The starting design was an antibody Fv, modelled against an ASCH domain-containing protein from Geodermatophilaceae with its heavy chain making most of the contacts.

Target sequence: MIVEIVTGADERPEARVVDVDDLGSLHLALGVVTDEEAAEALERSGLGRLQDAETAFLDVAALRAAAEPRATAGNWTTRWDEMIAGARAQGWLSDDGAKLQVHVESAAGA

Starting design: VH: QVQLVQSGAEVKKPGASVKVSCKASGYDFTEYNIHWVRQAPGQGLEWMGRIQPLIGKAKYAPRLQDRVTMTRDTSTSTVYMELSSLRSEDTAVYYCARLDSILSLDYWGQGTTVTVSS VL: DVVMTQSPLSLPVTLGQPASISCKSSQSFVDSKSSNFLHWFQQRPGQSPRRLIYKVSNRSSGVPDRFSGSGSGTDFTLKISRVEAEDVGVYYCMQLSPTLSTFGQGTRLEIK

In silico complex, binder last:
Amino acid sequence: MIVEIVTGADERPEARVVDVDDLGSLHLALGVVTDEEAAEALERSGLGRLQDAETAFLDVAALRAAAEPRATAGNWTTRWDEMIAGARAQGWLSDDGAKLQVHVESAAGA
Amino acid sequence: QVQLVQSGAEVKKPGASVKVSCKASGYDFTEYNIHWVRQAPGQGLEWMGRIQPLIGKAKYAPRLQDRVTMTRDTSTSTVYMELSSLRSEDTAVYYCARLDSILSLDYWGQGTTVTVSS
Amino acid sequence: DVVMTQSPLSLPVTLGQPASISCKSSQSFVDSKSSNFLHWFQQRPGQSPRRLIYKVSNRSSGVPDRFSGSGSGTDFTLKISRVEAEDVGVYYCMQLSPTLSTFGQGTRLEIK
């Protein structure tokens, strides 16, 4: 599962959730956008917030709401719970469980 | 209005520890990283590290990594910087500063003077 | 590790004249997208630092338009088009990164 920030049709960046059935490598992927554009697009989507150039926090409930209706894997809910439990065990989840730290992956430079 | 209010001046002996607080107000405390920067008398600014208040994870400058600890208390919107095994070279003004949404330091605390004297 | 080198370290200027401060990085920012951009801070005597310029060339809110930043790669410049008495202080460039951040040594601007 990837939260992707890409330039939209009107050059306004948009956040999208892709690869919803792949719960092994959740991260934020930046297309050809600035950090400012990514931060605005991510906040506007309600999916999360860019914390610094390498980290973002995703809203766990919002991410699930965006992904679960599109899931096709039969055990998706179990794998989701395992992903959240793993994140808590490794210290990537906020104390109240509402926010999840993810790595930010940027497009390759020229 | 965004404010970062730091604890008062401290006088310490070599080998002691100091813990400086930085209380944030006027914004959602967990949404922005806090950086710590110090300035020895007559010297320039030295970056010490930063903390992510939401999960409490920190990164430290390599020169200070073995002596500095940064923590936070989300219930009081406060970050802490603790420096152990103090030396006379640690005499400085210690600042906290907030990383904003454009990833730059927008608000700075008033500074905390720490004096280490034998 | 990145070293930020400022020049000059001392800059006496006549009121109303321009000033220019150089900041050179030991590492190129061209290969580092947006996350390691250069910032400029002013510290007036007896005050905390304040942000002047973020991400090379953008003025912070409330900063007069006589301040401008430019540069790319390893070479960056802060310019003051007409120095005023309130501009006295020390100016720092900074590379800001989530893992390691570095200030230049500072440039002391004084009215001569």
């Amino acid at each position: 599962m990837i939260v992707e920030i890409v330039t939209g049709a009107d050059e306004r960046p948009e956040a999208r959730v892709v690869d919803v059935d792949d719960l092994g490598s959740l991260h934020l992927a930046l297309g050809v956008v600035t950090d400012e554009e990514a931060a605005e697009a991510l906040e506007r989507s309600g999916l999360g917030r860019l914390q610094d150039a390498e980290t973002a926090f995703l809203d766990v409930a919002a991410l699930r709401a965006a992904a679960e209706p599109r899931a096709t894997a039969g055990n998706w809910t179990t794998r989701w719970d395992e992903m959240i439990a793993g994140a808590r065990a490794q210290g990537w989840l906020s104390d109240d469980g509402a926010k999840l730290q993810v790595h930010v992956e940027s497009a390759a430079g020229a | 209005q965004v404010q970062l209010v730091q604890s008062g001046a401290e006088v310490k002996k070599p080998g002691a520890s100091v813990k400086v607080s930085c209380k944030a107000s006027g914004y959602d405390f967990t949404e922005y990283n806090i950086h710590w920067v110090r300035q020895a008398p007559g010297q320039g600014l030295e970056w010490m590290g930063r903390i992510q208040p939401l999960i409490g994870k920190a990164k430290y400058a390599p020169r200070l990594q073995d002596r500095v600890t940064m923590t936070r208390d989300t219930s009081t919107s406060t970050v802490y910087m603790e420096l152990s095994s103090l030396r006379s070279e640690d005499t400085a003004v210690y600042y906290c500063a907030r990383l904003d949404s454009i990833l730059s330091l927008d608000y700075w605390g008033q500074g905390t003077t720490v004096t280490v004297s034998s | 590790d990145v070293v930020m080198t400022q020049s000059p370290l001392s800059l006496p200027v006549t009121l109303g004249q321009p000033a220019s401060i150089s900041c050179k990085s030991s590492q190129s920012f061209v290969d580092s997208k947006s996350s390691n951009f250069l910032h400029w801070f002013q510290q007036r005597p007896g005050q905390s630092p304040r942000r002047l310029i973020y991400k090379v060339s953008n003025r912070s809110s409330g900063v007069p338009d006589r301040f401008s930043g430019s540069g790319s790669g390893t070479d960056f410049t802060l310019k003051i088009s007409r120095v005023e008495a309130e501009d006295v202080g020390v100016y720092y460039c900074m590379q800001l990164s989530p893992t390691l951040s570095t200030f230049g040594q500072g440039t002391r601007l004084e009215i001569k």

All structures and binding outcomes described here were predicted by computer, and none was measured. Residues are numbered sequentially along each chain, with binder residues marked heavy or light.

In CDR-H2, heavy Leu54 and Ile55 lay against target Phe57. Heavy Asn33, Arg50 and Gln52 converged on target Asp52 through hydrogen bonds and a salt bridge, while heavy Glu31 and Tyr32 rested on target Arg49. In CDR-H3, heavy Ile102 and Leu103 reached the target helix bearing Asp35 and Glu36. Light Pro98 covered the target loop at Ala53 and Glu54.

The first variant combined heavy Ile55 to Asn, heavy Leu103 to Lys and light Pro98 to Ser. The predicted consequence was greatly weakened binding. Each mutation replaced a nonpolar packing residue, at target Phe57, Asp52 and Ala53 respectively, with a polar or charged one. The variant could not be placed reliably, so its new contacts were unknown.

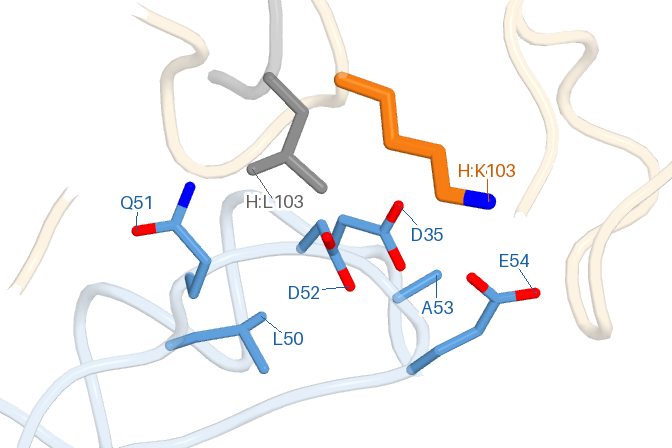
Heavy Leu103 to Lys, with the old side chain gray, the new one orange, and target residues including Asp35, Asp52 and Ala53 blue. In every panel, a dashed line is a polar contact in that particular model; the description keeps to bonds found in a majority of the models.

Following heavy Ile55 to Asn, heavy Leu99 to Gln, light Lys33 to Arg and light Ser35 to Asp, the complex was predicted to be far less stable. Heavy Ile55 had packed against target Phe57 and Trp92, and heavy Leu99 against target Asp52, whereas the light residues had made little or no contact. No dependable pose emerged to separate their effects.

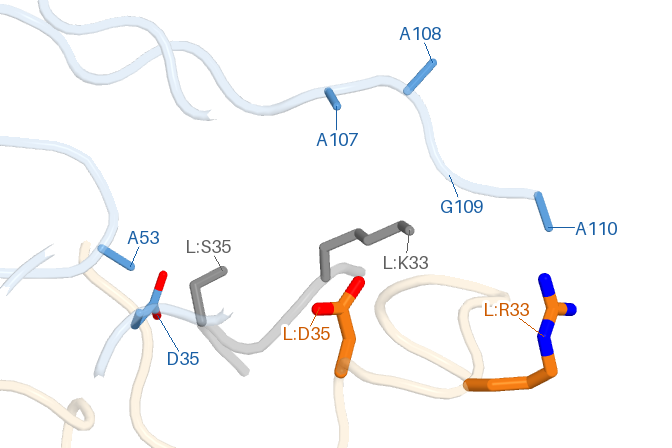
Light Lys33 to Arg and Ser35 to Asp, overlaid on the earlier pose, with target Asp35, Ala53 and Ala108.

The variant with heavy Glu31 to Gly and heavy Leu105 to Phe was predicted to engage the target much less strongly than the running best, still the starting design. Glycine removed a side chain that had rested on target Arg49, and phenylalanine added bulk at a position without steady target contact. Either could have mattered, and the pose was uncertain.

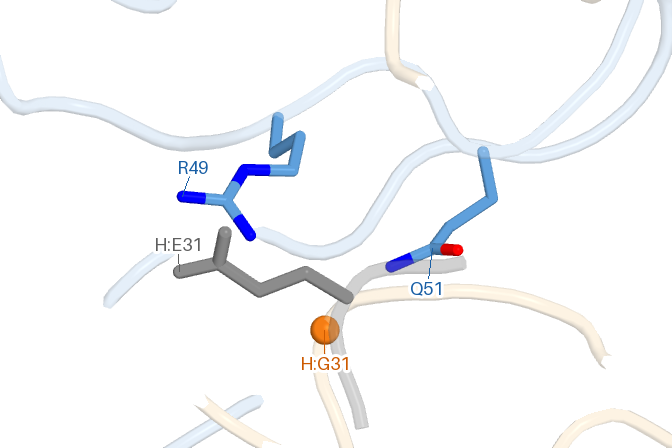
Heavy Glu31 to Gly, with target Arg49 and Gln51.

Heavy Glu31 to Asp with light Ser35 to Asp strengthened predicted binding, and the pair was carried forward. Heavy Asp31 kept the packing and backbone hydrogen bond to target Arg49 and added a salt bridge, suggesting that the shorter side chain placed its carboxylate better. Light Asp35 only grazed target Thr34, but nearby light Lys33 gained packing against target Val32 and a backbone hydrogen bond with target Val33. Both mutations may therefore have contributed.

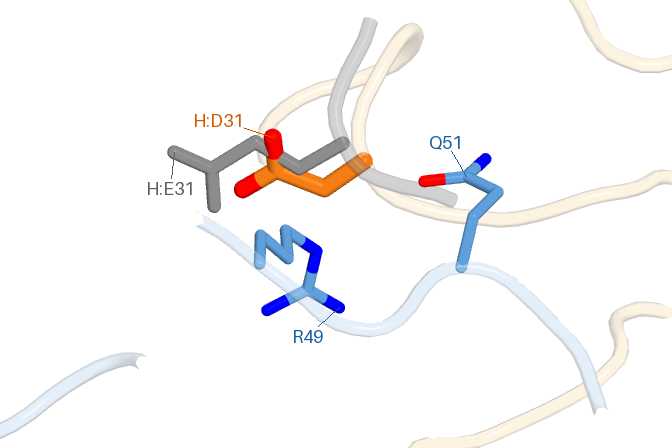
Heavy Glu31 to Asp, with target Arg49 and Gln51.

After heavy Asn33 to Asp, heavy Leu103 to Tyr, light Ser32 to Arg and light Phe37 to Met, the modelled complex was far less stable. Heavy Asn33 had hydrogen-bonded to target Gln51 and Asp52, so an aspartate there may have been repelled by the target's acid. Heavy Leu103 and light Phe37 had both packed against target Ala53. Without a trustworthy pose, the cause remained open.

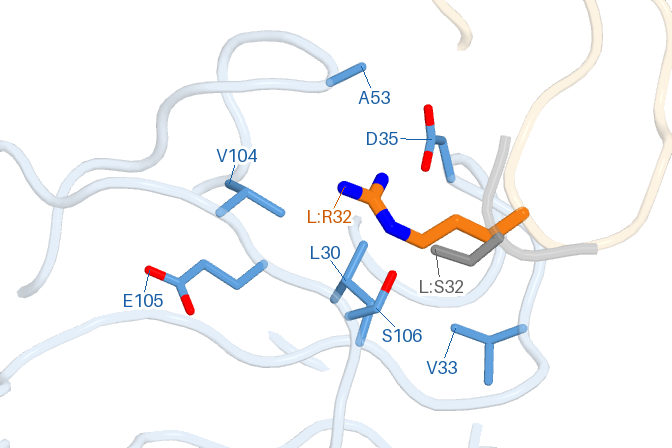
Light Ser32 to Arg, with target Leu30, Val33, Asp35 and Ser106.

With heavy Ala58 to Thr and heavy Ser101 to Thr, the binder was expected to engage the target about as strongly as the running best did. Heavy position 58 still made no steady contact, and heavy position 101 exchanged a glancing contact with target Ala39 for one with Arg49. Light Ser32 gained packing against target Ala108, while light Lys33 lost its packing on target Val32 and its bond to Val33. Neither mutation was kept.

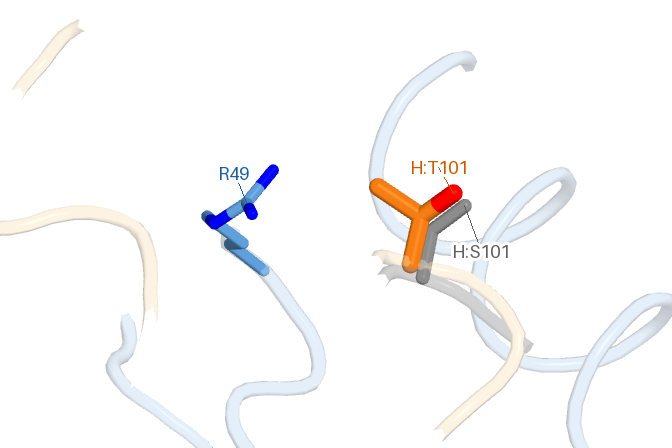
Heavy Ser101 to Thr, with target Arg49.

The computed consequence of heavy Leu54 to His and heavy Lys59 to Ser was much weaker binding. The leucine had fitted against target Phe57, Ser94 and Lys99, and the lysine had formed a salt bridge with target Glu54. A more polar ring at the first site and a lost charge at the second were plausible causes, although no reliable structure supported either.

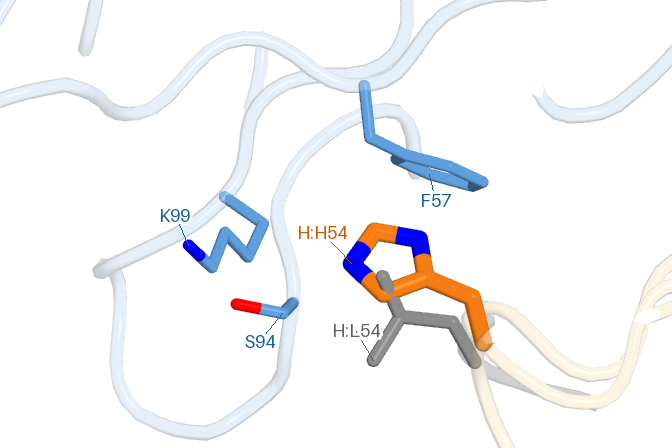
Heavy Leu54 to His, overlaid on the earlier pose, with target Phe57, Ser94 and Lys99.

Following heavy Ile55 to Asn, light Ser32 to Asp and light Lys33 to Arg, the predicted stability of the complex fell sharply. Heavy Ile55 had contacted target Phe57 and Gln101, light Ser32 had skimmed the surface, and light Lys33 had bonded to target Val33 and Glu37. What replaced these contacts could not be resolved.

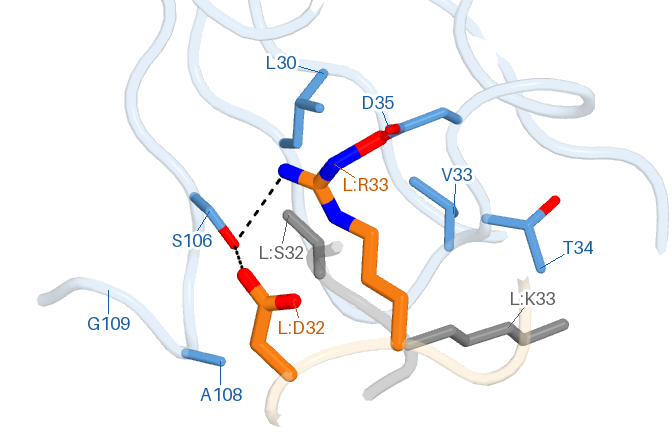
Light Lys33 to Arg and Ser32 to Asp, with target Val33, Thr34, Asp35 and Ser106.

The variant carrying heavy Ile55 to Asn, heavy Lys57 to Asn, heavy Ser101 to Asn and light Pro98 to Ser was predicted to engage far less strongly than the running best. It altered the partners of target Phe57, Trp92, Ala53 and Glu54 at once. Lost packing may have been responsible, but no well-defined pose was obtained.

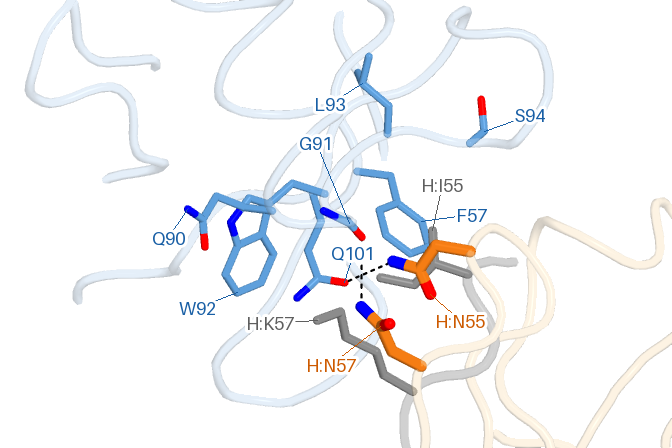
Heavy Ile55 to Asn and Lys57 to Asn, with target Phe57, Gly91, Trp92 and Gln101.

Light Lys33 to Arg with light Phe37 to Tyr resulted in stronger predicted binding and became the running best. The arginine gave up the lysine's contacts around target Val33 and Glu37 for a salt bridge with target Asp35. The tyrosine kept the ring against target Ala53 and both packed against and hydrogen-bonded to the same aspartate. A positive charge and a hydroxyl donor both suit a carboxylate, which probably explained the joint gain.

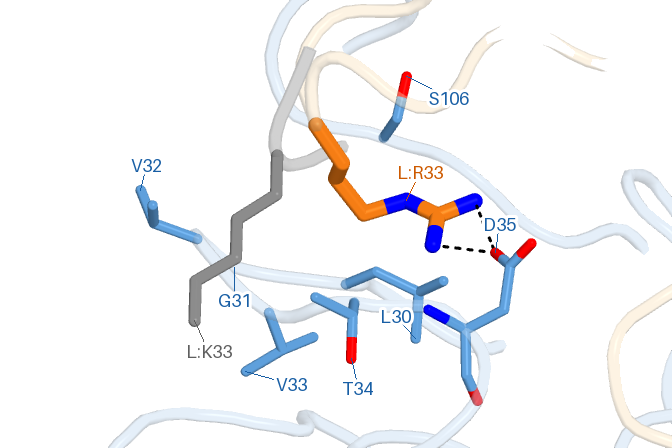
Light Lys33 to Arg, with target Val32, Val33, Thr34 and Asp35.

After heavy Ile55 to Asn and light Arg33 to Asn, the complex was computed to be far less stable. A neutral asparagine could not keep the salt bridge to target Asp35, and the isoleucine against target Phe57 was replaced at the same time. The pose was uncertain, and neither mutation was isolated.

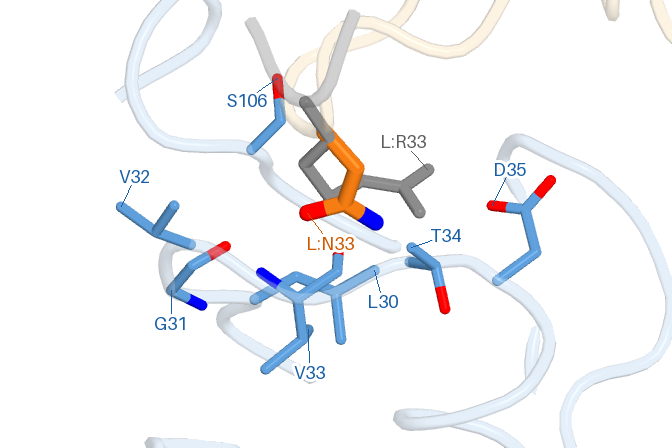
Light Arg33 to Asn, overlaid on the earlier pose, with target Val33, Asp35 and Ser106.

The variant with heavy Leu54 to Val, Ile55 to Asn, Ser101 to Gly and Leu103 to Lys was predicted to engage the target more strongly than the running best, and replaced it. The binder shifted on the target. Heavy Val54 still met target Phe57 and Lys99, while heavy Asn55 traded nonpolar packing for hydrogen bonds to target Gln101 and the Gly91 backbone. Heavy Gly101 brushed the target strand from Arg49 to Gln51, and heavy Lys103 kept none of the leucine's contacts.

Heavy Asp28, Thr30 and Asp31 gained polar contacts with target Lys99, as heavy Asp31 lost its salt bridge to target Arg49 and heavy Asn33 its bond to target Gln51. Heavy Asn55 had previously appeared only in variants that fared much worse, so its value seemed to depend on the accompanying mutations and the shifted pose.

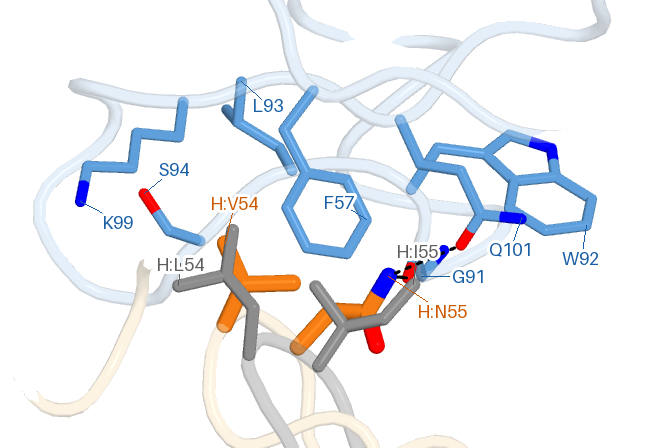
Heavy Ile55 to Asn and Leu54 to Val, with target Phe57, Gly91, Lys99 and Gln101.

The consequence of heavy Val54 to Leu and light Ser34 to Gly was weaker predicted binding. The leucine regained target Ser94, but the glycine lost a faint contact with target Ala53, and light Arg33 lost its packing and hydrogen bond there. Heavy Gln52 no longer packed against target Phe57, and light Asp35 approached the like-charged target Asp35. Glycine may have loosened the light loop, although it was not tested alone.

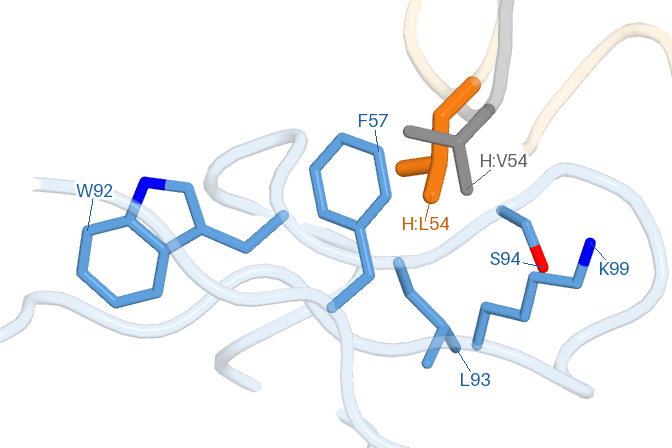
Heavy Val54 to Leu, with target Phe57, Ser94 and Lys99.

Following heavy Tyr32 to Gln, heavy Lys57 to Leu, heavy Ile102 to His and light Pro98 to Lys, the modelled complex was much less stable. The original residues had packed across the site, on target Arg49, Trp92, Leu50 and Glu54 respectively, among others. No credible pose showed which change mattered most.

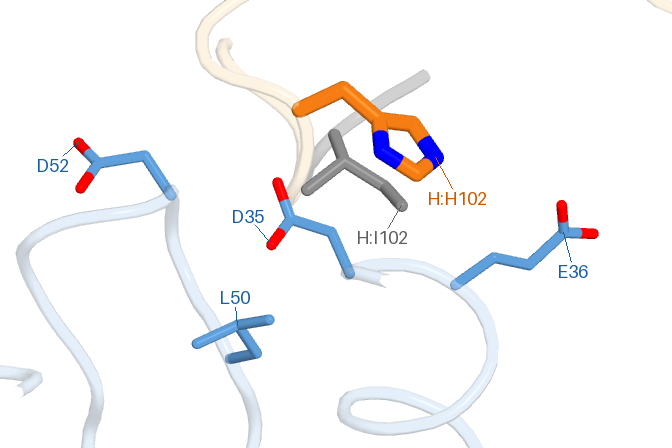
Heavy Ile102 to His, with target Asp35, Glu36, Leu50 and Asp52.

With heavy Asn33 to Ile and heavy Asp100 to Trp, the binder was predicted to engage far less strongly than the running best did. Both new side chains packed against target Gln51, but the salt bridge from heavy Asp100 to target Arg49 disappeared, as did the bond from heavy Asn55 to target Gly91 and packing by other residues on target Asp52 and Ala53. The added bulk, and new contacts from heavy Asp31 and Tyr32 to target Arg49, apparently did not compensate.

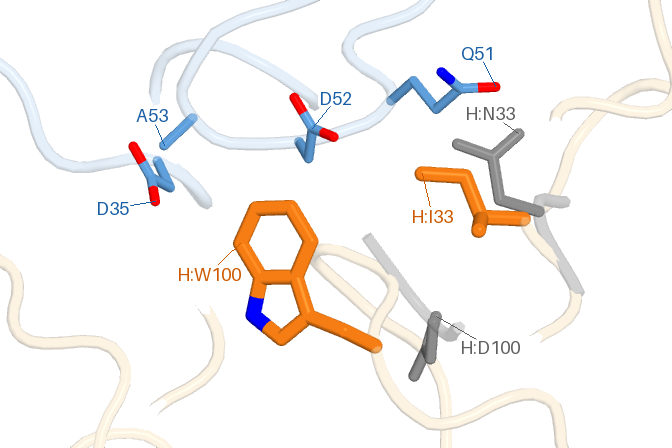
Heavy Asp100 to Trp and Asn33 to Ile, with the old binder overlaid on the new pose beside target Asp35, Gln51, Asp52 and Ala53.

Heavy Val54 to Leu, heavy Leu99 to Lys and light Asp31 to Asn together strengthened predicted binding and were kept. Heavy Leu54 again reached target Ser94. Heavy Lys99 hydrogen-bonded to the backbone of target Gln51, a residue that heavy Leu99 had only grazed. Light Asn31, like the aspartate, made no steady contact, though removing a charge may have eased repulsion from this acidic surface. Light Arg33 gained a bond to target Ser106 and heavy Ile102 reached target Ala39, while heavy Lys57 lost its bond to target Gln90. Because heavy Val54 to Leu had also accompanied a loss, it could not be credited alone.

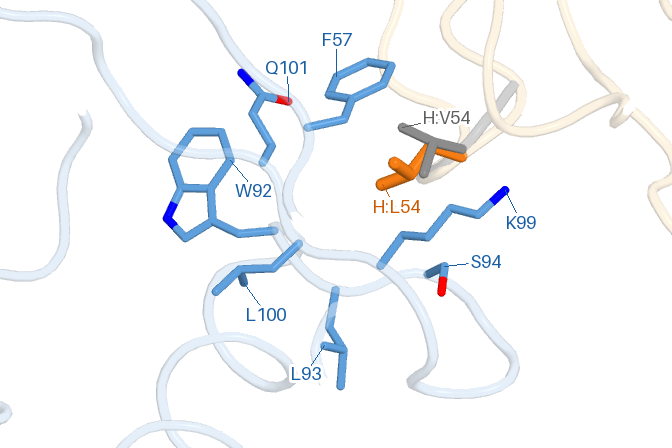
Heavy Val54 to Leu, with target Phe57, Ser94, Lys99 and Gln101.

This variant was the overall best, with a confidently modelled interface and far stronger predicted binding than the start. It carried heavy Glu31 to Asp, Ile55 to Asn, Leu99 to Lys, Ser101 to Gly and Leu103 to Lys, along with light Asp31 to Asn, Lys33 to Arg, Ser35 to Asp and Phe37 to Tyr.

Final design: VH: QVQLVQSGAEVKKPGASVKVSCKASGYDFTDYNIHWVRQAPGQGLEWMGRIQPLNGKAKYAPRLQDRVTMTRDTSTSTVYMELSSLRSEDTAVYYCARKDGIKSLDYWGQGTTVTVSS VL: DVVMTQSPLSLPVTLGQPASISCKSSQSFVNSRSDNYLHWFQQRPGQSPRRLIYKVSNRSSGVPDRFSGSGSGTDFTLKISRVEAEDVGVYYCMQLSPTLSTFGQGTRLEIK

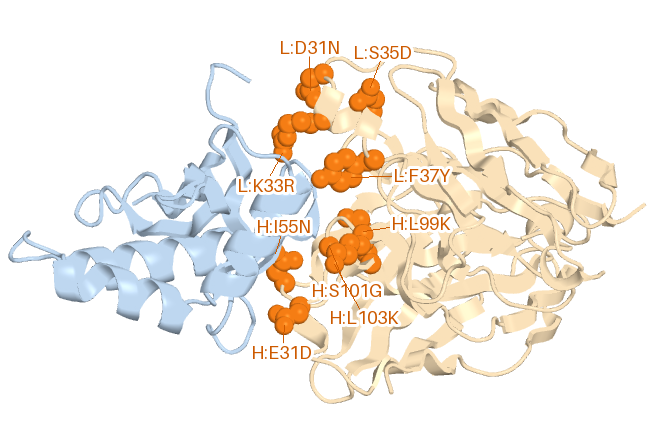
The final complex, with the target pale blue, the binder pale orange and side chains that differ from the start as orange spheres.

Overall, the predictions favored compact nonpolar contacts surrounded by matched charges and hydrogen bonds. Aliphatic side chains suited heavy position 54, against target Phe57, and heavy position 102, between the target helix and Leu50. Light Pro98 covered target Asp52 and Glu54. The target's basic residues were met by acids, with heavy Asp28 and Asp31 at target Lys99 and heavy Asp100 at target Arg49. Target Asp35 was best served by a cation and a hydroxyl, light Arg33 and Tyr37. In the shifted pose, hydrogen-bond donors at heavy positions 55 and 99 reached the target backbone.

The predictions disfavored variants that put histidine at heavy position 54 or 102, replaced light Pro98, placed glycine at heavy position 31 or light position 34, or removed the charge from heavy Asp100 or light Arg33. Every variant combined mutations, so these preferences applied to combinations, and heavy Asn55 showed that the same residue could fare very differently with different neighbors.